Nanobody replacements against a bacterial ferredoxin

An exposed tyrosine on a strand, with a proline-bearing loop beside it, marks the site on the target, the ferredoxin subunit of a bifunctional 3-phenylpropionate/cinnamic acid dioxygenase from a gammaproteobacterium. All structures and binding outcomes here are computed predictions, and none comes from an assay.

Target sequence: MNLKFHPVADKSELSNNDQLHVSLDEEEILICRENEDYYAISYYCSHATLALEGGYIYNSKIICPYHGAEFCLKTGQALTAPANEEIKKYPLSIEGTTISIGVEQV

Starting nanobody: QVQLVESGGGSVQAGGSLRLSCVASGDTSSISLSGWFRQAPGKEREGVAALLLAGGTAYYADSVKGRFTVSLDNAKNTVYLQMNSLKPEDTALYYCAAWVPELNDDGRPKIAIYWGQGTQVTVSA

Computed backbone of the complex, before any changes:
């Protein structure tokens, strides 16, 4: 596995419970904030090819606003039907105020 | 395109119950998810409960699970939050929100979120 980290945002761009859409190469990524925790997940719901952006965030989970599929922000695990396939998580690092996302190259 | 009005807030002693109402008007047939948030003094807003309108699946924060119930009355376009076994830490301004699938100017799907003005709940010891 060969990860390359890309700086994509500043922490100031996200208030509590905010979400930020980032495109890196062929990856569509959603950055989610919950309190002081930051997560990077697939922009798309694994149940359907619809955006998770705007999804309801609670208890370190995000709810797809179209069909109610529920995913763990910490692991990407699908938690409730109709979703039974996890969503991709991306490694995220913060250096100072800079948010960077790891994307697999090969 | 959607207006939300909360009601049912008030003062109650610990252990008591309240029922909040969120009446939706406008293009209400488009709402996919309805939810409740709260903001206590000195704290950031937090999610409390949500209801997927198709199928009726409900989602609850751990702090309210077993005590609060969210439900829908389709005939009245009203989402309720039944709050039982209330505690002083439930004191907050409670907001209703609705998620509406819409299209961008370029025809791509997006979610619009509409908010009510909030209703105060105060729980005394």
């Amino acid at each position: 596995m060969n990860l390359k980290f890309h700086p994509v945002a500043d922490k100031s761009e996200l208030s509590n419970n905010d979400q930020l859409h980032v495109s890196l190469d062929e990856e569509e990524i959603l950055i989610c904030r919950e309190n002081e925790d930051y997560y990077a997940i697939s922009y798309y719901c694994s149940h359907a090819t619809l955006a998770l952006e705007g999804g309801y965030i609670y208890n370190s989970k995000i709810i797809c606003p179209y069909h109610g599929a529920e995913f763990c922000l910490k692991t990407g695990q699908a938690l409730t039907a109709p979703a039974n396939e996890e969503i991709k998580k991306y490694p995220l690092s913060i250096e100072g105020t800079t948010i960077s996302i790891g994307v697999e190259q090969v | 395109q959607v207006q939300l009005v909360e009601s049912g807030g008030g003062s109650v002693q610990a252990g008591g119950s309240l029922r909040l109402s969120c009446v939706a008007s406008g293009d209400t047939s488009s709402i996919s998810l309805s939810g409740w948030f709260r903001q206590a003094p000195g704290k950031e807003r937090e999610g409390v409960a949500a209801l997927l309108l198709a199928g009726g699946t409900a989602y609850y924060a751990d702090s309210v699970k077993g005590r609060f119930t969210v439900s829908l009355d389709n005939a009245k376009n009203t989402v309720y939050l039944q709050m039982n076994s209330l505690k002083p830490e439930d004191t907050a301004l409670y907001y209703c929100a609705a998620w509406v699938p819409e299209l961008n100017d370029d025809g791509r799907p997006k979610i619009a979120i509409y908010w009510g003005q909030g209703t105060q709940v105060t729980v005394s010891a």

Numbering runs sequentially along each chain, without an antibody scheme. In the starting model, the target's tyrosine, Y56, meets nanobody F37, A50 and W99, while target P65 and Y66 lie against CDR3. Every replacement is in the nanobody, and each mutant is compared with the parent sequence, the best design up to that point.

The first mutant is L33Y/L52G/W99Y/I111H. In the parent sequence, L33 grazes target Y56 and P65, L52 rests on H67 and G68, W99 hydrogen-bonds to the G54 backbone and touches Y56 and P65, and I111 covers P65 and Y66. The mutant comes out behind in the prediction. It cannot be placed reliably on the target, and no single replacement can be blamed.

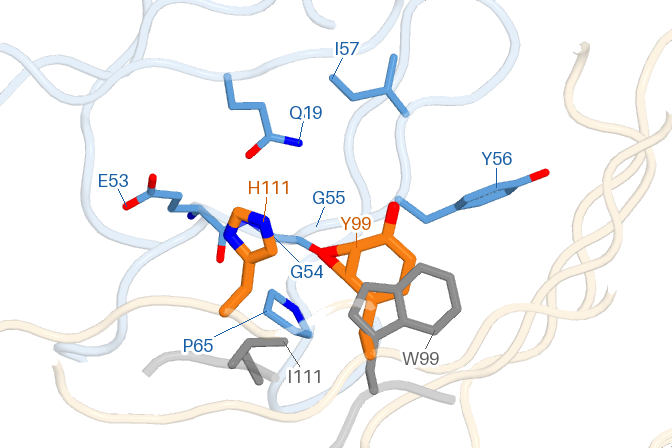
I111H and W99Y near target G54, Y56 and P65, with old side chains gray, new ones orange and target residues blue. In every panel, a dashed line is a polar contact in that particular model; the text counts only contacts that most of the models share.

Next is S32L/L33M/T57I/W99H. Besides revisiting L33 and W99, it alters S32, which hydrogen-bonds to the backbone of target P65, and T57, which has no lasting contact. The prediction is about level, and the parent sequence stays. L32 touches target P65 and Y66, M33 reaches Y56, I63 and P65, and H99 keeps the G54 bond and Y56 contact. Contacts with target N16, L50 and N59 drop away elsewhere, so gains and losses may cancel.

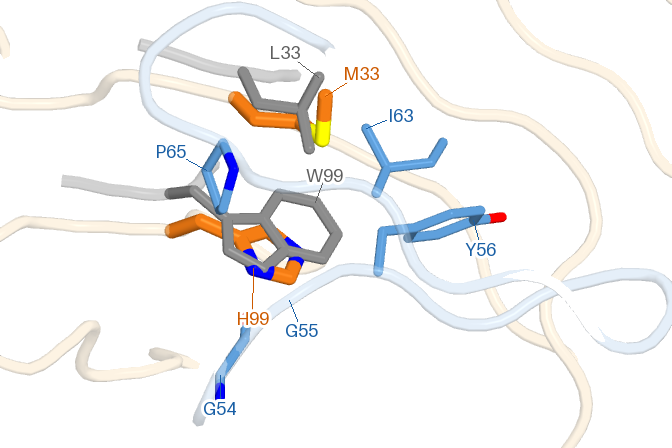
W99H and L33M beside target G54, Y56, I63 and P65.

S29F changes a CDR1 serine that makes no regular contact with the target. The predicted result is essentially unchanged, and the replacement is not kept. The phenylalanine finds no partner either, probably because it lies too far from the interface.

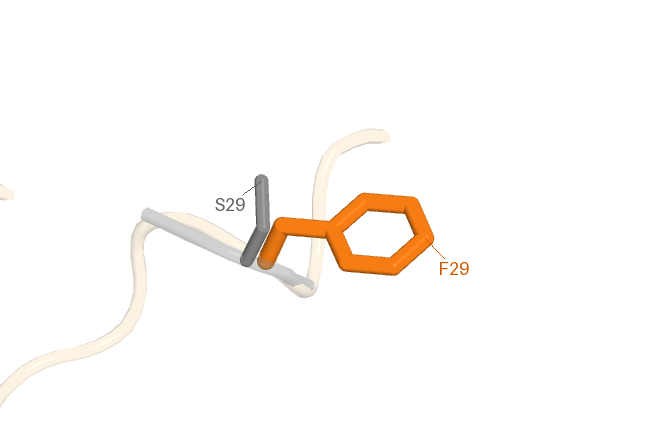
S29F, with no target residue near enough to be drawn.

A50N replaces a CDR2 alanine that sits against target Y56. It is a predicted loss, and the model settles on no dependable arrangement. A larger, polar amide may fit poorly where a methyl group meets the ring.

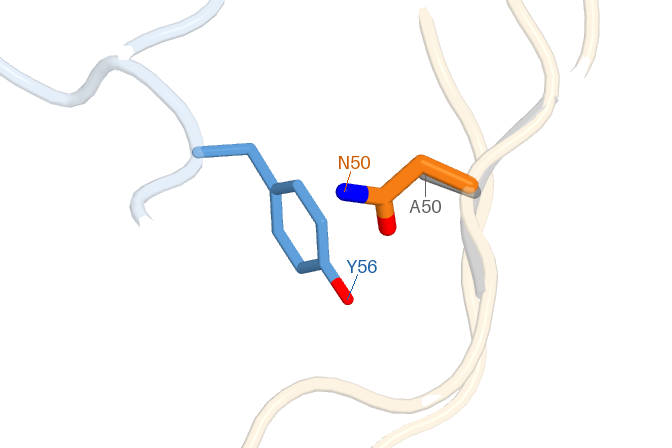
A50N beside target Y56, with the mutant laid onto the parent's pose.

S32T/L33I/Y59F/I113Y spans all three CDRs. S32 bonds to target P65, L33 skims Y56 and P65, and I113 only brushes G54. Y59 lies against target Y58, I63 and E70 and hydrogen-bonds to the G68 backbone. The prediction puts this mutant behind. Its placement is uncertain, so contacts cannot show which replacement is costly.

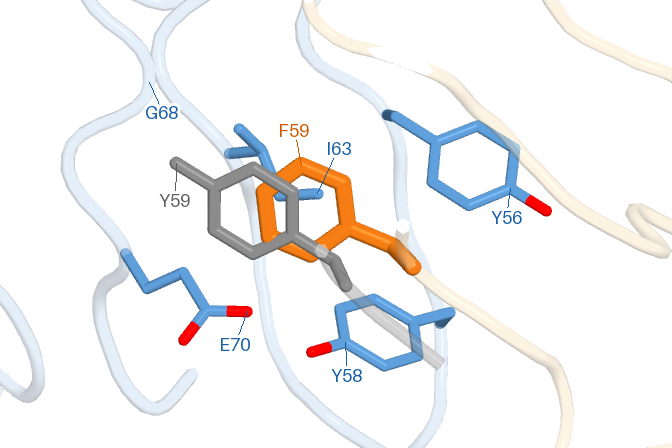
Y59F among target Y58, I63, G68 and E70.

In G55E/Y59M/D106Y/R108E, only Y59 starts with steady contacts, to target Y58, I63, G68 and E70. The mutant comes out ahead in the prediction and becomes the parent sequence. M59 gives up G68 and E70 and lies across Y56, Y58 and I63. E55 just reaches target H67, while Y106 and E108 stay clear. Nanobody L33 now rests on Y56, although V48 and A49 lose their backbone bonds to it. Flexible, nonpolar methionine plausibly suits this hydrophobic patch, but the credit belongs to the whole set.

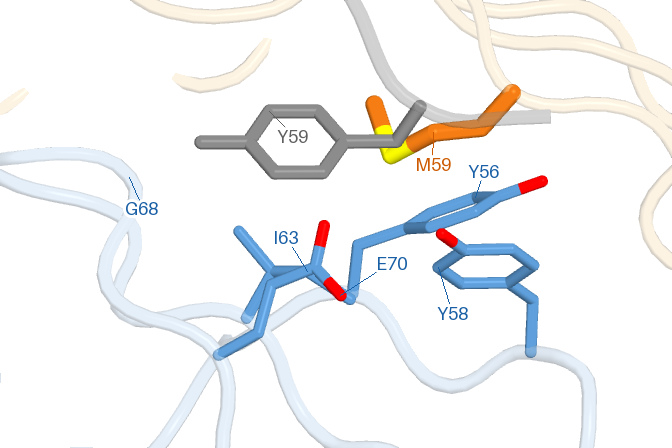
Y59M with target Y56, Y58, I63, G68 and E70.

L33T alters the CDR1 leucine that now leans on target Y56. A large predicted loss follows, with no trustworthy model of the complex. Threonine is shorter and carries a hydroxyl, so it probably covers the ring less well.

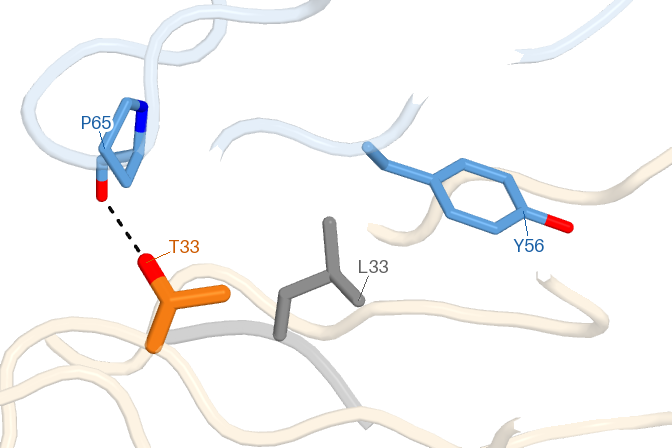
L33T next to target Y56 and P65.

W99Y, this time alone, replaces the CDR3 tryptophan that bonds to the target G54 backbone and touches Y56. The result is a predicted gain, and it is carried forward. Y99 lies against G54 and Y56 without that hydrogen bond, suggesting that the fit of the ring matters more. The first mutant also contained W99Y, so its loss likely reflects the accompanying replacements or the different background.

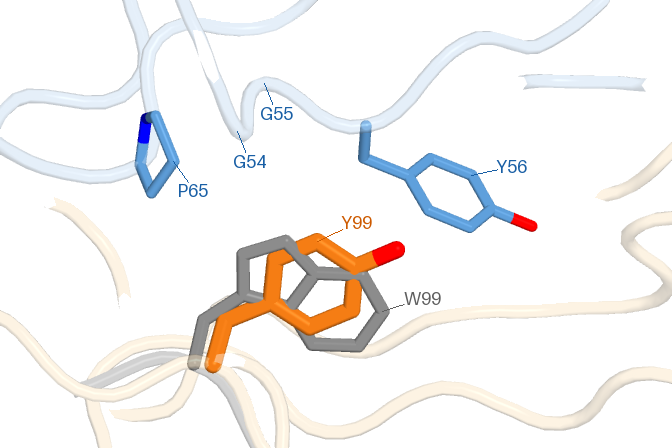
W99Y beside target G54, G55, Y56 and P65.

I111R exchanges the CDR3 isoleucine that spans target G54, P65 and Y66. This mutant falls far behind in the prediction and has no well-defined position on the target. A long, charged side chain is probably hard to accommodate against proline and tyrosine rings, even with target E53 nearby.

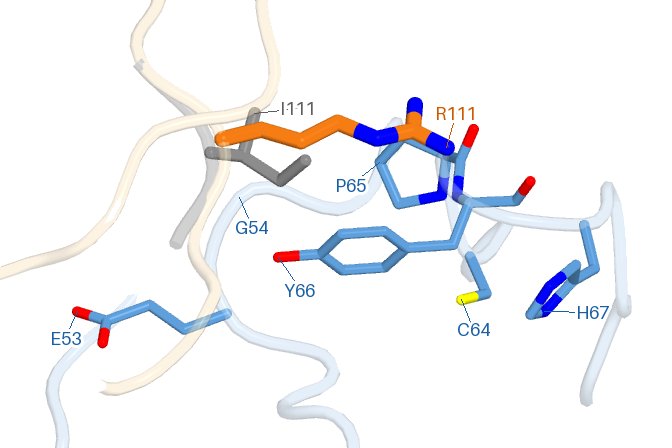
I111R near target E53, G54, P65 and Y66, overlaid on the parent's pose.

S32P replaces the CDR1 serine that hydrogen-bonds to the backbone of target P65. The predicted loss is large, and no new contacts can be read with confidence. Proline cannot donate a hydrogen bond and also restricts the backbone. Since leucine was tolerated here in a combined mutant, distortion of the loop may matter more than the missing bond.

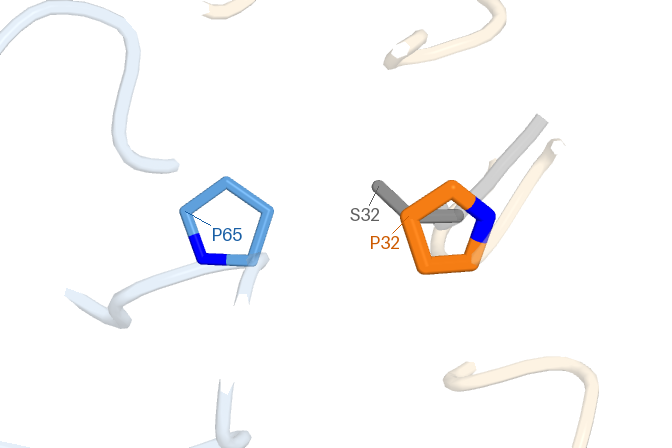
S32P beside target P65.

L33H puts an imidazole in place of the leucine touching target Y56. It comes out far behind in the prediction, without a reliable docking geometry. As with threonine, the likely problem is polarity at a position suited to a nonpolar side chain, though the rigid ring may also fit badly.

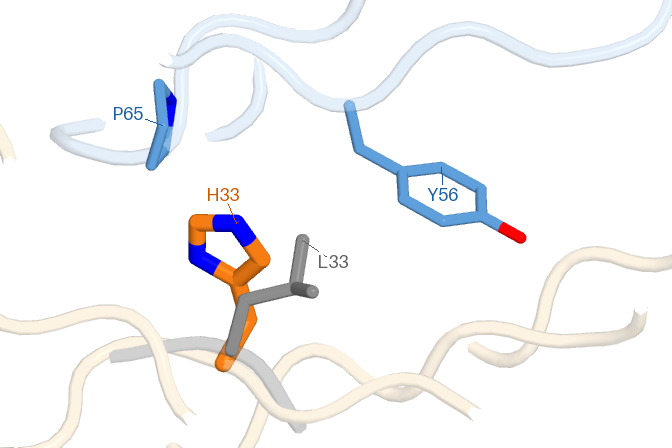
L33H near target Y56 and P65, superimposed on the parent's pose.

L33I swaps the same leucine, still on target Y56, for its isomer. The prediction shows a gain, and this becomes the parent sequence. I33 touches both Y56 and P65, while nanobody S32 settles against P65 and M59 renews its contact with Y56. Branching nearer the backbone seems to fill this space better while staying nonpolar. The earlier combined mutant containing L33I gave no sign of this benefit.

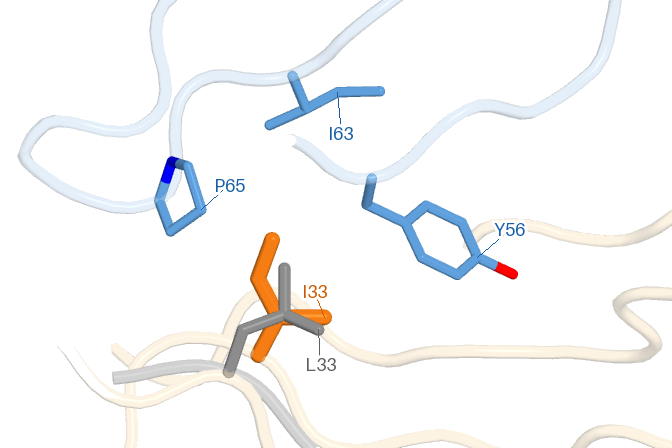
L33I among target Y56, I63 and P65.

I111S shortens the side chain lying over target G54, P65 and Y66. The outcome is a large predicted loss. S111 still meets G54 and P65 but no longer reaches Y66. Nanobody I33 shifts from P65 to I63, S32 loosens against P65, and M59 leaves Y56. The isoleucine's nonpolar bulk may therefore help seat the wider interface.

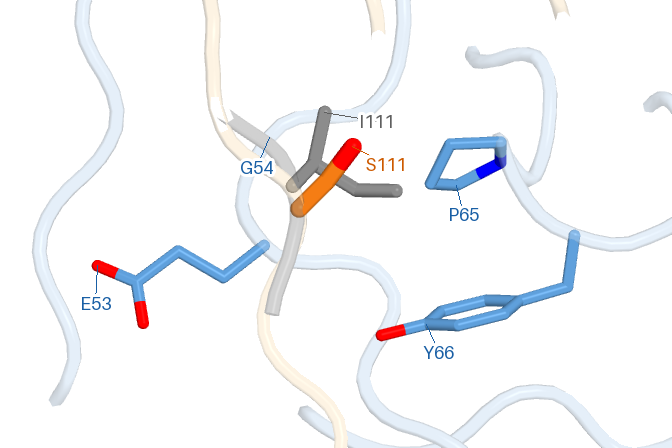
I111S with target E53, G54, P65 and Y66.

I111Y gives an aromatic ring to the same position, where isoleucine contacts target G54, P65 and Y66. The prediction places it far behind and yields no convincing complex. With arginine and serine also losing, the space appears to need a particular size and shape as well as nonpolar character.

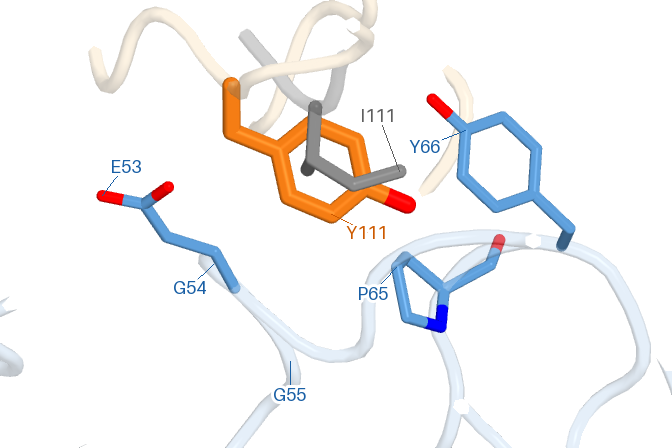
I111Y near target G54, G55, P65 and Y66.

Y99G removes the side chain that now lies against target G54, Y56 and P65. This brings a large predicted loss and leaves the nanobody's orientation unresolved. Glycine probably opens a gap in the middle of the interface and may also make CDR3 more mobile.

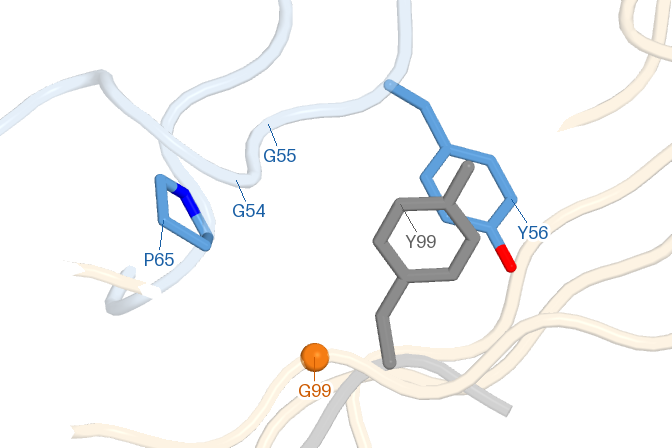
Y99G beside target G54, G55, Y56 and P65.

S32Q/I33K/A50F/K110I changes residues around the central tyrosine and its neighboring loop. S32 bonds to and touches target P65, I33 meets Y56 and P65, A50 rests on Y56, and the K110 backbone hydrogen-bonds to Y66. The mutant comes out far behind in the prediction, with no secure placement. A buried charge at nanobody position 33 or crowding at 50 could be responsible, but neither is tested alone.

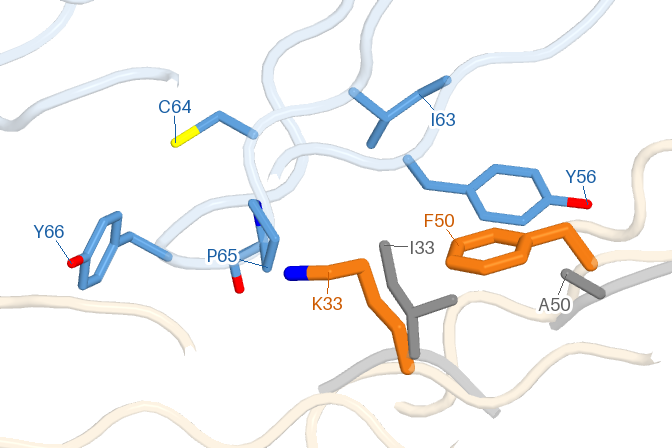
I33K and A50F near target Y56, I63, P65 and Y66, laid onto the parent's pose.

The best design overall is L33I/G55E/Y59M/W99Y/D106Y/R108E. It comes out far ahead of the starting nanobody in the prediction, and its modelled interface is moderately confident.

Final sequence: QVQLVESGGGSVQAGGSLRLSCVASGDTSSISISGWFRQAPGKEREGVAALLLAEGTAMYADSVKGRFTVSLDNAKNTVYLQMNSLKPEDTALYYCAAYVPELNDYGEPKIAIYWGQGTQVTVSA

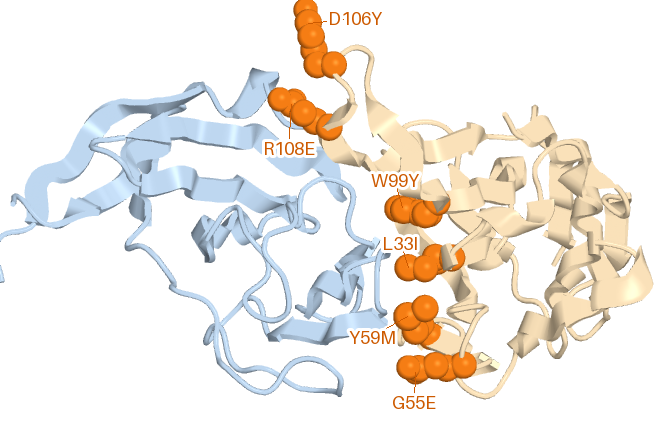
The whole final complex, with the target pale blue, the nanobody pale orange and side chains that differ from the start as orange spheres.

The predictions favor a binder that covers target Y56, P65 and Y66 with closely fitting, mostly nonpolar side chains. On this nanobody, that means isoleucine at 33, tyrosine at 99 and a small alanine at 50, which join F37 around target Y56. Isoleucine at 111 covers target G54, P65 and Y66, with nanobody P101 and P109 also against Y66. Methionine at 59 extends the cover to target Y58 and I63, though its benefit is seen only alongside other replacements.

Around this core, the modelled hydrogen bonds rely largely on backbone atoms, linking nanobody S32 to target P65, Y60 to N59, K110 to Y66, and E44 and R45 to N16. Nanobody E44 also forms a salt bridge with target R33, while lying close to the like-charged E36. The predictions disfavor polar side chains at binder position 33, asparagine at 50, proline at 32, removal of the ring at 99, and small polar, charged or bulky aromatic replacements at 111.